Designing a minibinder against molybdopterin converting factor subunit 1

Target, from Alteromonadaceae (possibly one domain of the protein): MLKVLFFGQIRERLATDQLSLDIAQLPTPLTVKALCEYLASKGEQWRELITTHSCLIAVNQTMANLDTPINGHDEVAIFPPVTGG

Starting binder, 94 residues: GKSPEEYALEAFKRFIRSLAEVDVENMSEEEFEKYMEKLYKEFQKLLKGLKDSGMEKEDIKYLAKIRGKNMEKKYKKYEKKQKKKLKKKKKKKQ

Modelled complex:
Amino acid sequence: MLKVLFFGQIRERLATDQLSLDIAQLPTPLTVKALCEYLASKGEQWRELITTHSCLIAVNQTMANLDTPINGHDEVAIFPPVTGG
Amino acid sequence: GKSPEEYALEAFKRFIRSLAEVDVENMSEEEFEKYMEKLYKEFQKLLKGLKDSGMEKEDIKYLAKIRGKNMEKKYKKYEKKQKKKLKKKKKKKQ
């Protein structure tokens, strides 16, 4: 199961500190960008909080970019937007 | 404008991204040690800024783990290069 951790106001506004996702239900190829788009599709509040250009995103505690591949047992951490105002 | 937490996270993000731009492999030992000391000091300032912004302790702990992983990668990259140079020196002497 892929683990997605939410921090700061993302955690608070979504009332969710983490998700466990089955990789079979996710887009292929699975990248940071694809994961963020999947999460944003869950609703307007998700779309507002999770942006591919603004959030700090780490995969297995290592800084990631949009093209970083994600595997089915990885840990993805998402921190709030830093440039969105 | 931005909240204090947003400013602190932006500074952290810029700092982490800037690490990828610096090539440590060809630094002298003195340069490398000074660079790593500077990184540690800058990161401590960033962590203090996050704490002062009101960020939760557990979130700050997670960011500190990210810092540790990035610094460890720099140390390993530098050490690998130095071991390679030492092996080349031994080969030339033989």
């Amino acid at each position: 199961m892929l683990k997605v951790l939410f921090f700061g106001q993302i955690r608070e506004r979504l009332a969710t500190d983490q998700l466990s996702l089955d990789i079979a239900q996710l887009p292929t190829p699975l990248t940071v960008k694809a994961l963020c788009e999947y999460l944003a599709s869950k609703g307007e509040q998700w779309r507002e909080l999770i942006t591919t250009h603004s959030c700090l995103i780490a995969v297995n505690q290592t800084m990631a970019n949009l093209d970083t591949p994600i595997n089915g047992h990885d840990e993805v951490a998402i921190f709030p937007p830093v440039t969105g105002g | 404008g931005k909240s204090p937490e947003e400013y602190a996270l932006e500074a952290f993000k810029r700092f982490i991204r800037s690490l990828a731009e610096v090539d440590v492999e060809n630094m002298s030992e003195e340069e490398f040690e000074k660079y790593m000391e500077k990184l540690y000091k800058e990161f401590q300032k960033l962590l203090k800024g996050l704490k002062d912004s009101g960020m939760e302790k557990e979130d700050i702990k997670y960011l500190a783990k990210i810092r540790g992983k990035n610094m460890e990668k720099k140390y390993k990259k530098y050490e690998k290069k130095q071991k390679k140079k030492l092996k080349k020196k031994k080969k030339k002497k033989q």

The site spans the target's strand residues Leu5, Leu56, Ala58, Glu75, Ala77 and Phe79, neighbouring loops, helical Arg11 and Glu12, and the tail from Pro80 onward. The binder meets it mainly through helices 1 and 3. Every structure and binding effect here is computed, and none is measured in a laboratory. Each candidate edits the current lead, initially the starting binder, and is compared with it.

1. Q: What does D59W do in helix 3? A: It is predicted to be deleterious. The binder's Asp59 touches the target's Phe7, hydrogen-bonds to the Gly8 backbone and forms a salt bridge with Arg11. Tryptophan is bulky and uncharged, which probably suits this polar spot poorly, and the model cannot place the candidate reliably.

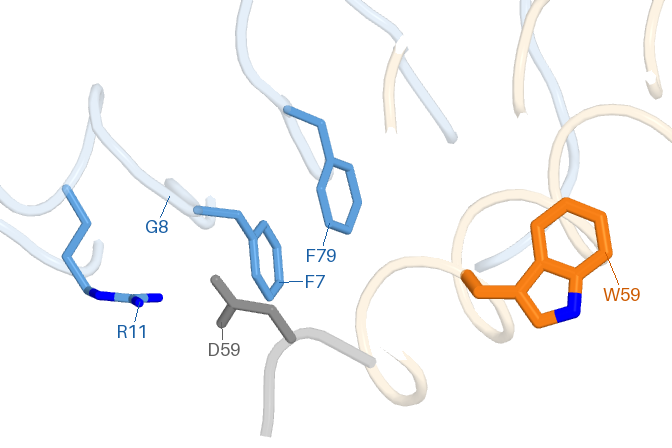
D59W laid onto the earlier pose near target Phe7, Gly8 and Arg11, with the old side chain gray, the new one orange and target residues blue. Dashes in these pictures mark polar contacts in a single prediction; the discussion ignores those that don't recur across predictions.

2. Q: How do D59V and K69S fare together in helix 3? A: The candidate scores below the lead, with an uncertain pose. Valine cannot pair with the target's Arg11, and serine may be too short to reach the target's Gln61 as lysine does. Either loss could matter.

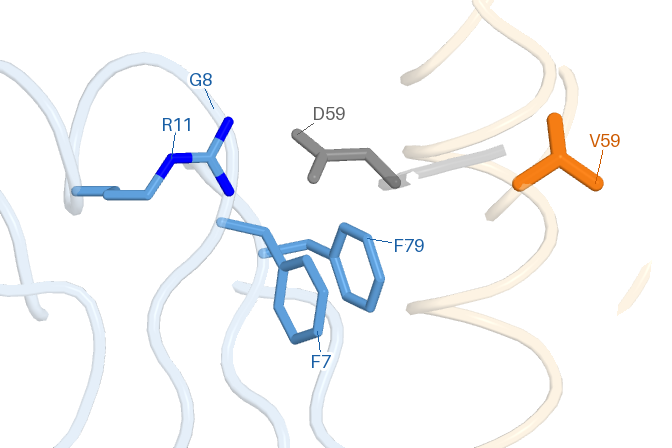
D59V laid onto the earlier pose near target Phe7, Gly8 and Arg11.

3. Q: What follows from Y62Q in helix 3? A: Binding is less likely, by the model. The binder's Tyr62 lies against the target's Leu5, Phe7, Gln61, Glu75, Ala77 and Phe79, and hydrogen-bonds to Glu75. Glutamine presumably cannot cover this largely hydrophobic patch as a ring does, and no dependable complex emerges.

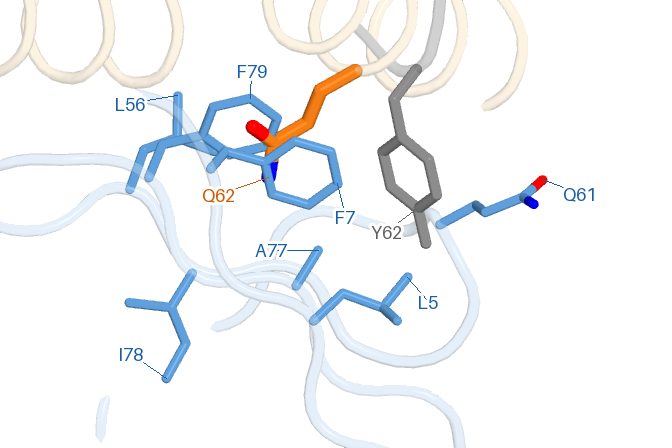
Y62Q laid onto the earlier pose near target Leu5, Phe7, Ala77 and Phe79.

4. Q: What about E6R in helix 1 with Y62H? A: The pair comes out behind in the prediction, and its placement is unclear. The binder's Glu6 only grazes the target's Gln9, Pro81 and Val82. Histidine's smaller, more polar ring is the likelier cause, though the charge reversal may contribute.

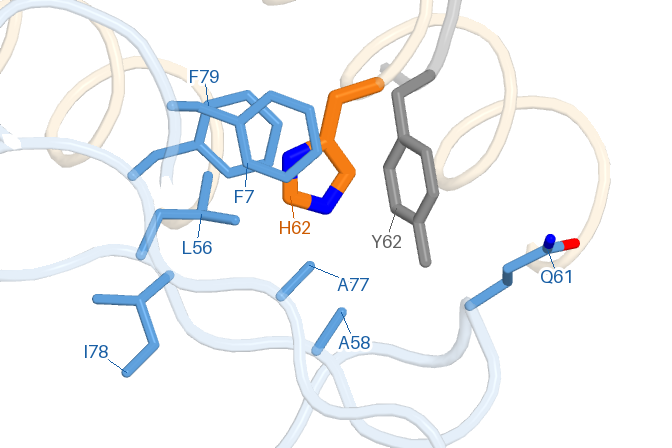
Y62H laid onto the earlier pose near target Phe7, Gln61, Ala77 and Phe79.

5. Q: How do K69R and N70S in helix 3 compare? A: They score far above the lead in the prediction, and both are carried forward. Arginine rests against the target's Gln61, as lysine did, while serine gives up asparagine's faint contact with the target's Met63. The binder's Leu9 also leaves the target's Pro80. Arginine's flat tip may suit the glutamine amide, but the contacts neither explain so large a gain nor separate the edits.

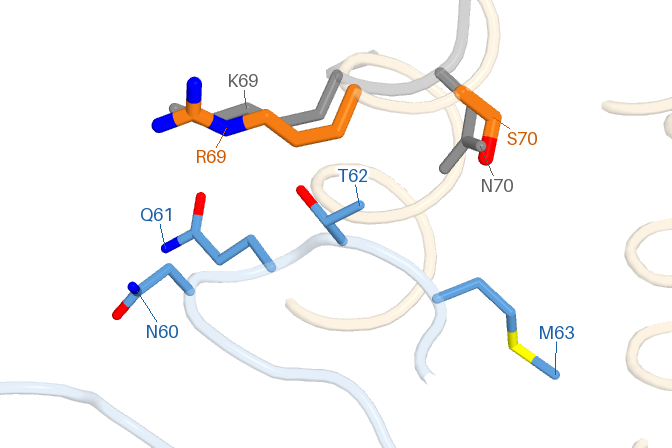
K69R and N70S beside target Asn60, Gln61, Thr62 and Met63.

6. Q: What happens with R17Y in helix 1 and D59Y? A: The candidate is far less likely to bind, by the model, which finds no trustworthy arrangement. The binder's Arg17 only brushes the target's His53 and Met63, whereas replacing Asp59 again removes the partner of the target's Arg11. That is a plausible cause, though not an isolated one.

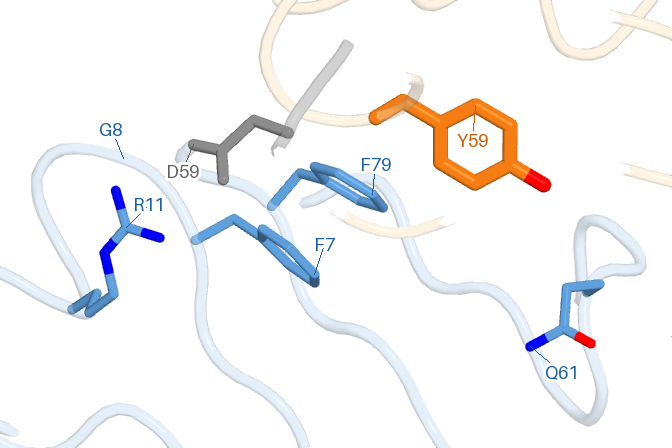
D59Y beside target Phe7, Gly8 and Arg11.

7. Q: What is the effect of E10H and F12L in helix 1? A: They are predicted to be strongly deleterious. The binder's Glu10 touches the target's Val82, and Phe12 lightly meets the target's Leu56; neither replacement keeps a stable contact. The binder repositions, gaining contacts elsewhere, but its Lys2 and Lys13 lose hydrogen bonds to the target backbone. These edits may unseat helix 1.

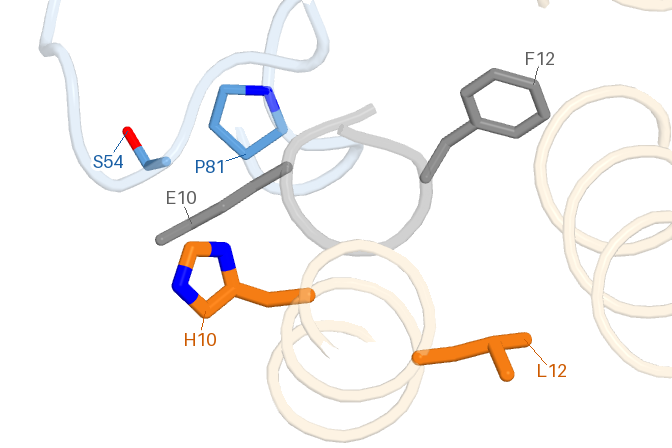
E10H and F12L near target Ser54 and Pro81, with the old binder laid onto the new pose.

8. Q: Where do E10L and, in helix 3, K93N leave the design? A: It comes out ahead in the prediction and becomes the current lead. Leucine keeps the contact with the target's Val82, and a hydrophobic side chain plausibly suits valine better than a charged one. Binder position 93 holds no contact before or after, but its share of the gain is untested.

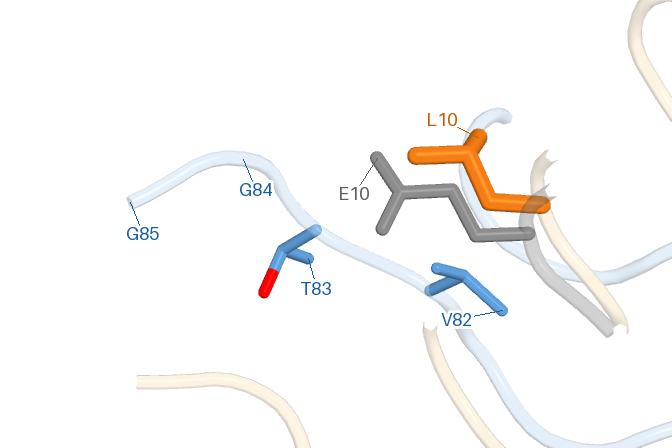
E10L beside target Val82, Thr83, Gly84 and Gly85.

9. Q: What does Y62F do? A: It scores far below the lead in the prediction. The ring still meets the target's Leu5, Phe7, Ala77 and Phe79, but loses Gln61 and Glu75, including the hydrogen bond. The binder's Lys2 also releases the target's Thr83 backbone. Since only a hydroxyl is removed, that group appears important, probably through its bond to Glu75.

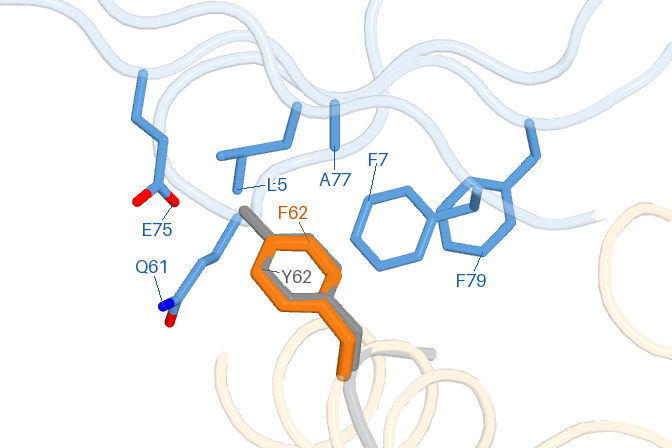
Y62F among target Leu5, Phe7, Gln61, Glu75, Ala77 and Phe79.

10. Q: How do E5A and A20M in helix 1 fare? A: Binding becomes less likely, by the model. Binder position 5 stays off the interface. Methionine at 20 reaches the target's Met63, which alanine did not, while the binder's Lys2 loses its bond to the target's Thr83. An added contact does not guarantee a gain, and the responsible edit is unclear.

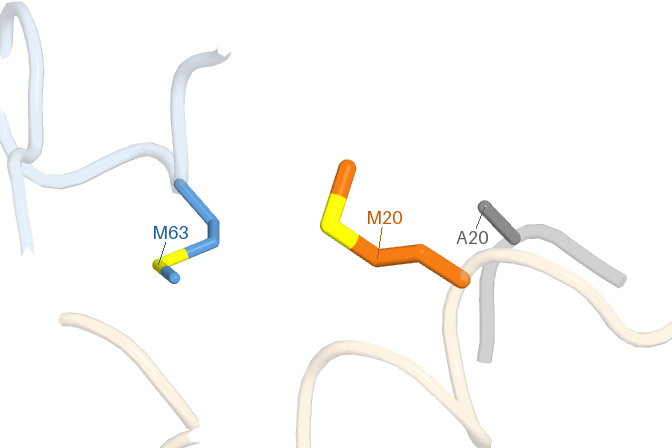
A20M beside target Met63.

11. Q: What comes of L9Y in helix 1? A: It is predicted to be strongly deleterious. In the current lead, the binder's Leu9 touches the target's Phe79 and Val82; tyrosine keeps Phe79 and trades Val82 for Pro80. The binder's Glu56 gains a salt bridge to the target's Arg11, and Ile66 reaches Phe79. The contacts leave the drop unexplained, though the larger ring may fit awkwardly.

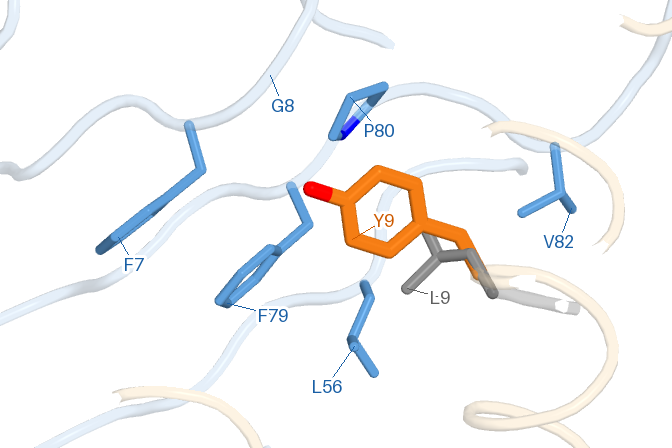
L9Y near target Phe79, Pro80 and Val82.

12. Q: What about M27L, in a loop, with Y62F? A: The candidate falls far behind in the prediction and cannot be positioned with confidence. The binder's Met27 has no lasting contact with the target. Y62F is costly alone, so the missing hydroxyl could account for this result.

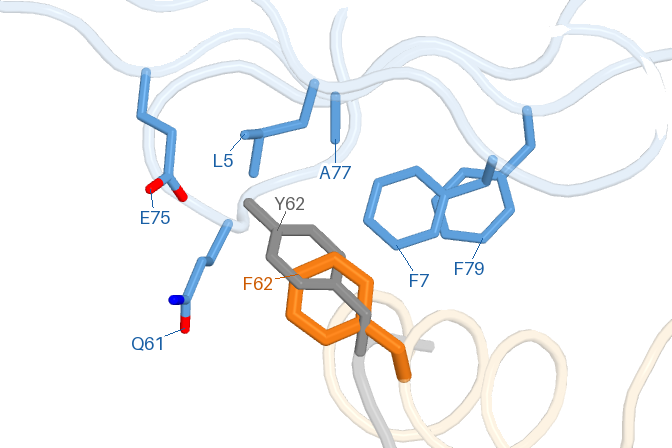
Y62F among target Leu5, Phe7, Glu75 and Phe79.

13. Q: How does L9Y fare with R17G? A: The pair is far less likely to bind, by the model, and the pose is unresolved. Glycine removes the side chain that now lies against the target's Met63 and may loosen helix 1. However, L9Y already does badly alone, so glycine's effect is unknown.

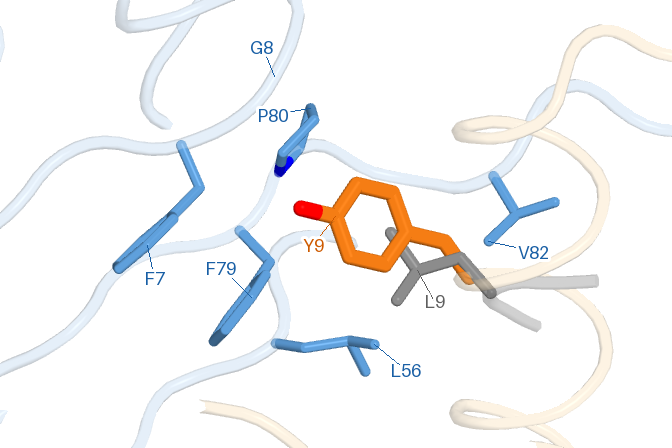
L9Y near target Leu56, Phe79, Pro80 and Val82.

14. Q: And L9Y with L50Y in helix 2? A: The candidate scores below the lead. The binder's Leu50 has no regular contact, but Tyr50 meets the target's Phe79, Pro80 and Val82 and hydrogen-bonds to the Pro80 backbone. The binder settles differently: its Tyr9 moves to the target's His53, its Leu10 leaves Val82, and its Lys2 and Lys13 lose backbone bonds. The new contacts apparently do not repay these losses.

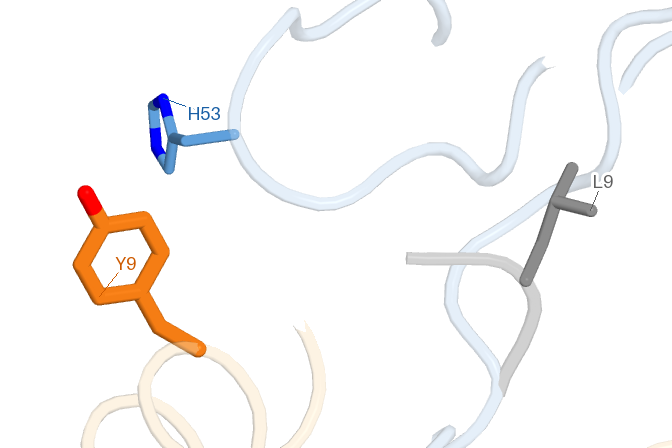
L9Y near target His53, with the old binder laid onto the new pose.

15. Q: What does Q82H do in helix 3? A: It is predicted to be beneficial, and this candidate becomes the current lead. Neither glutamine nor histidine at binder position 82 keeps contact with the target, so the interface does not explain the gain. An effect on the binder's own structure is possible.

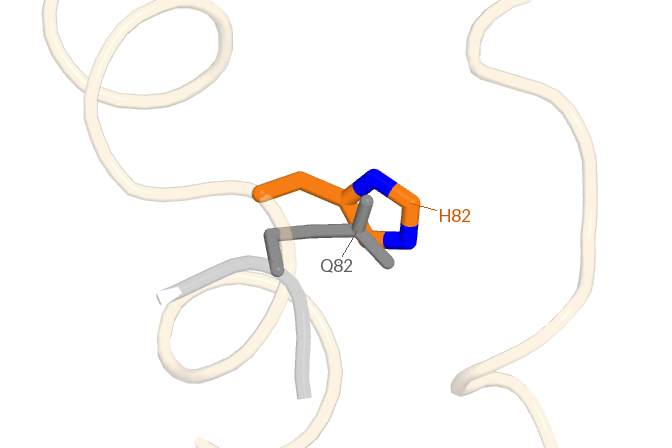
Q82H, with no target residue close enough to be drawn.

16. Q: What happens when L9Y and Y62F are combined? A: The candidate comes out far behind in the prediction. The binder's Tyr9 adds the target's Pro80 to its Phe79 contact. Its Phe62 keeps all of tyrosine's neighbours but lacks the bond to the target's Glu75, and its Lys13 loses bonds to the target's His53 and Ser54. Both edits are costly alone, so both probably contribute.

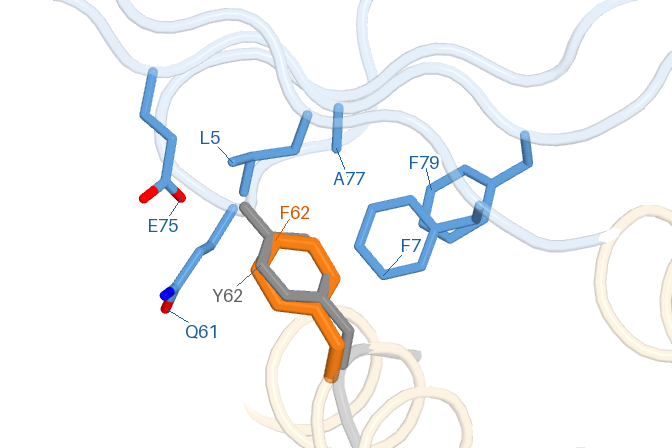
Y62F among target Leu5, Phe7, Gln61, Glu75, Ala77 and Phe79.

17. Q: What is the effect of E56R, in the loop before helix 3? A: It is predicted to be neutral, and the lead stays. The binder's Glu56 sits near the target's like-charged Glu12. Arginine forms a salt bridge with Glu12 but lies against the positive Arg11, so attraction and repulsion may cancel.

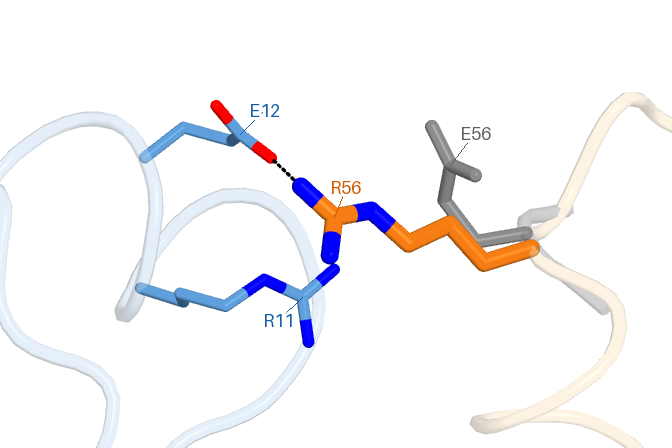
E56R beside target Arg11 and Glu12.

18. Q: How does L50Y fare alone? A: Binding is less likely, by the model. Tyrosine again engages the target's Phe79, Pro80 and Val82, with a hydrogen bond to the Pro80 backbone, and again the binder moves. Its Leu9 and Leu10 lose Phe79 and Val82, suggesting that Tyr50 competes with helix 1 for this surface.

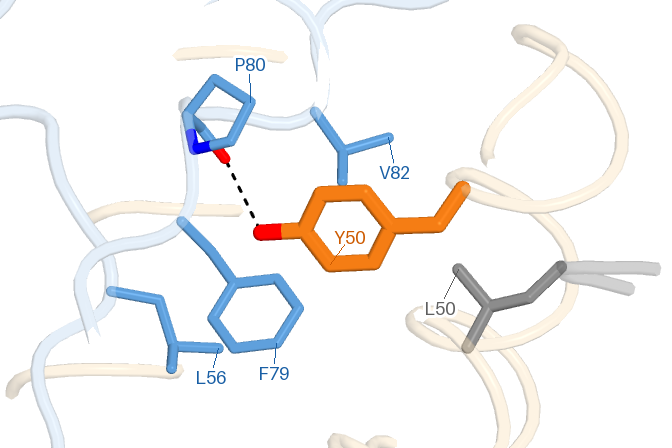
L50Y near target Phe79, Pro80 and Val82.

19. Q: What about F12M with K73I in helix 3? A: The pair is predicted to be deleterious. Methionine loses the contact that the binder's Phe12 makes with the target's Leu56, while isoleucine firms up lysine's slight contact with the target's Thr62. The binder's Arg17 also leaves the target's Met63. Losing the ring may outweigh the gain, but neither edit is tested alone.

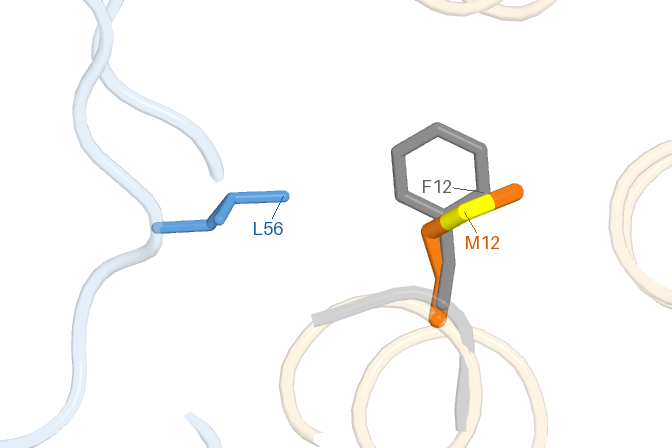
F12M beside target Leu56.

The best design is candidate 15, carrying E10L, K69R, N70S, Q82H and K93N. It scores far above the starting binder, and its predicted interface is confident.

Final binder: GKSPEEYALLAFKRFIRSLAEVDVENMSEEEFEKYMEKLYKEFQKLLKGLKDSGMEKEDIKYLAKIRGRSMEKKYKKYEKKHKKKLKKKKKKNQ

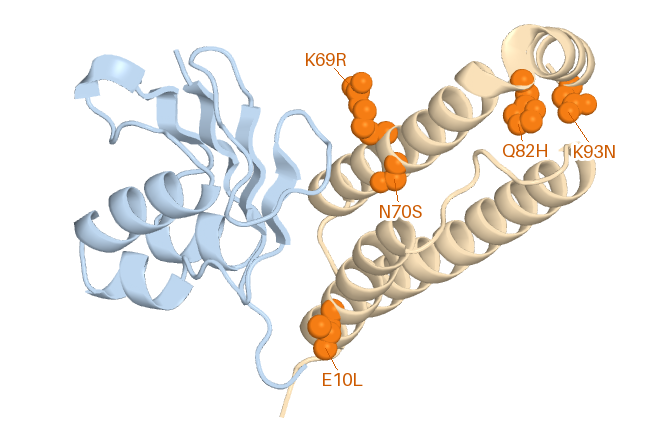
The final complex, with the target pale blue, the binder pale orange and side chains that differ from the start as orange spheres.

On helix 3, the predictions favor tyrosine at binder position 62, with its ring on the target's hydrophobic patch and its hydroxyl available to Glu75. They favor aspartate at 59, facing the target's Arg11 and Gly8. The binder's Leu63 covers the target's Phe79, while its Lys65, Ile66 and Arg69 surround the target's Gln61; Arg69 is favored together with Ser70.

On helix 1, the favored design has leucines at 9 and 10 for the target's Phe79 and Val82, phenylalanine at 12 for Leu56, and lysine at 13 for the backbone of His53 and Ser54. The binder's Ile16 and Arg17 meet the target's Met63. Either charge is tolerated at binder position 56. The predictions favor avoiding tyrosine at 9 or 50, uncharged replacements for Asp59, and any loss of the ring or hydroxyl of Tyr62.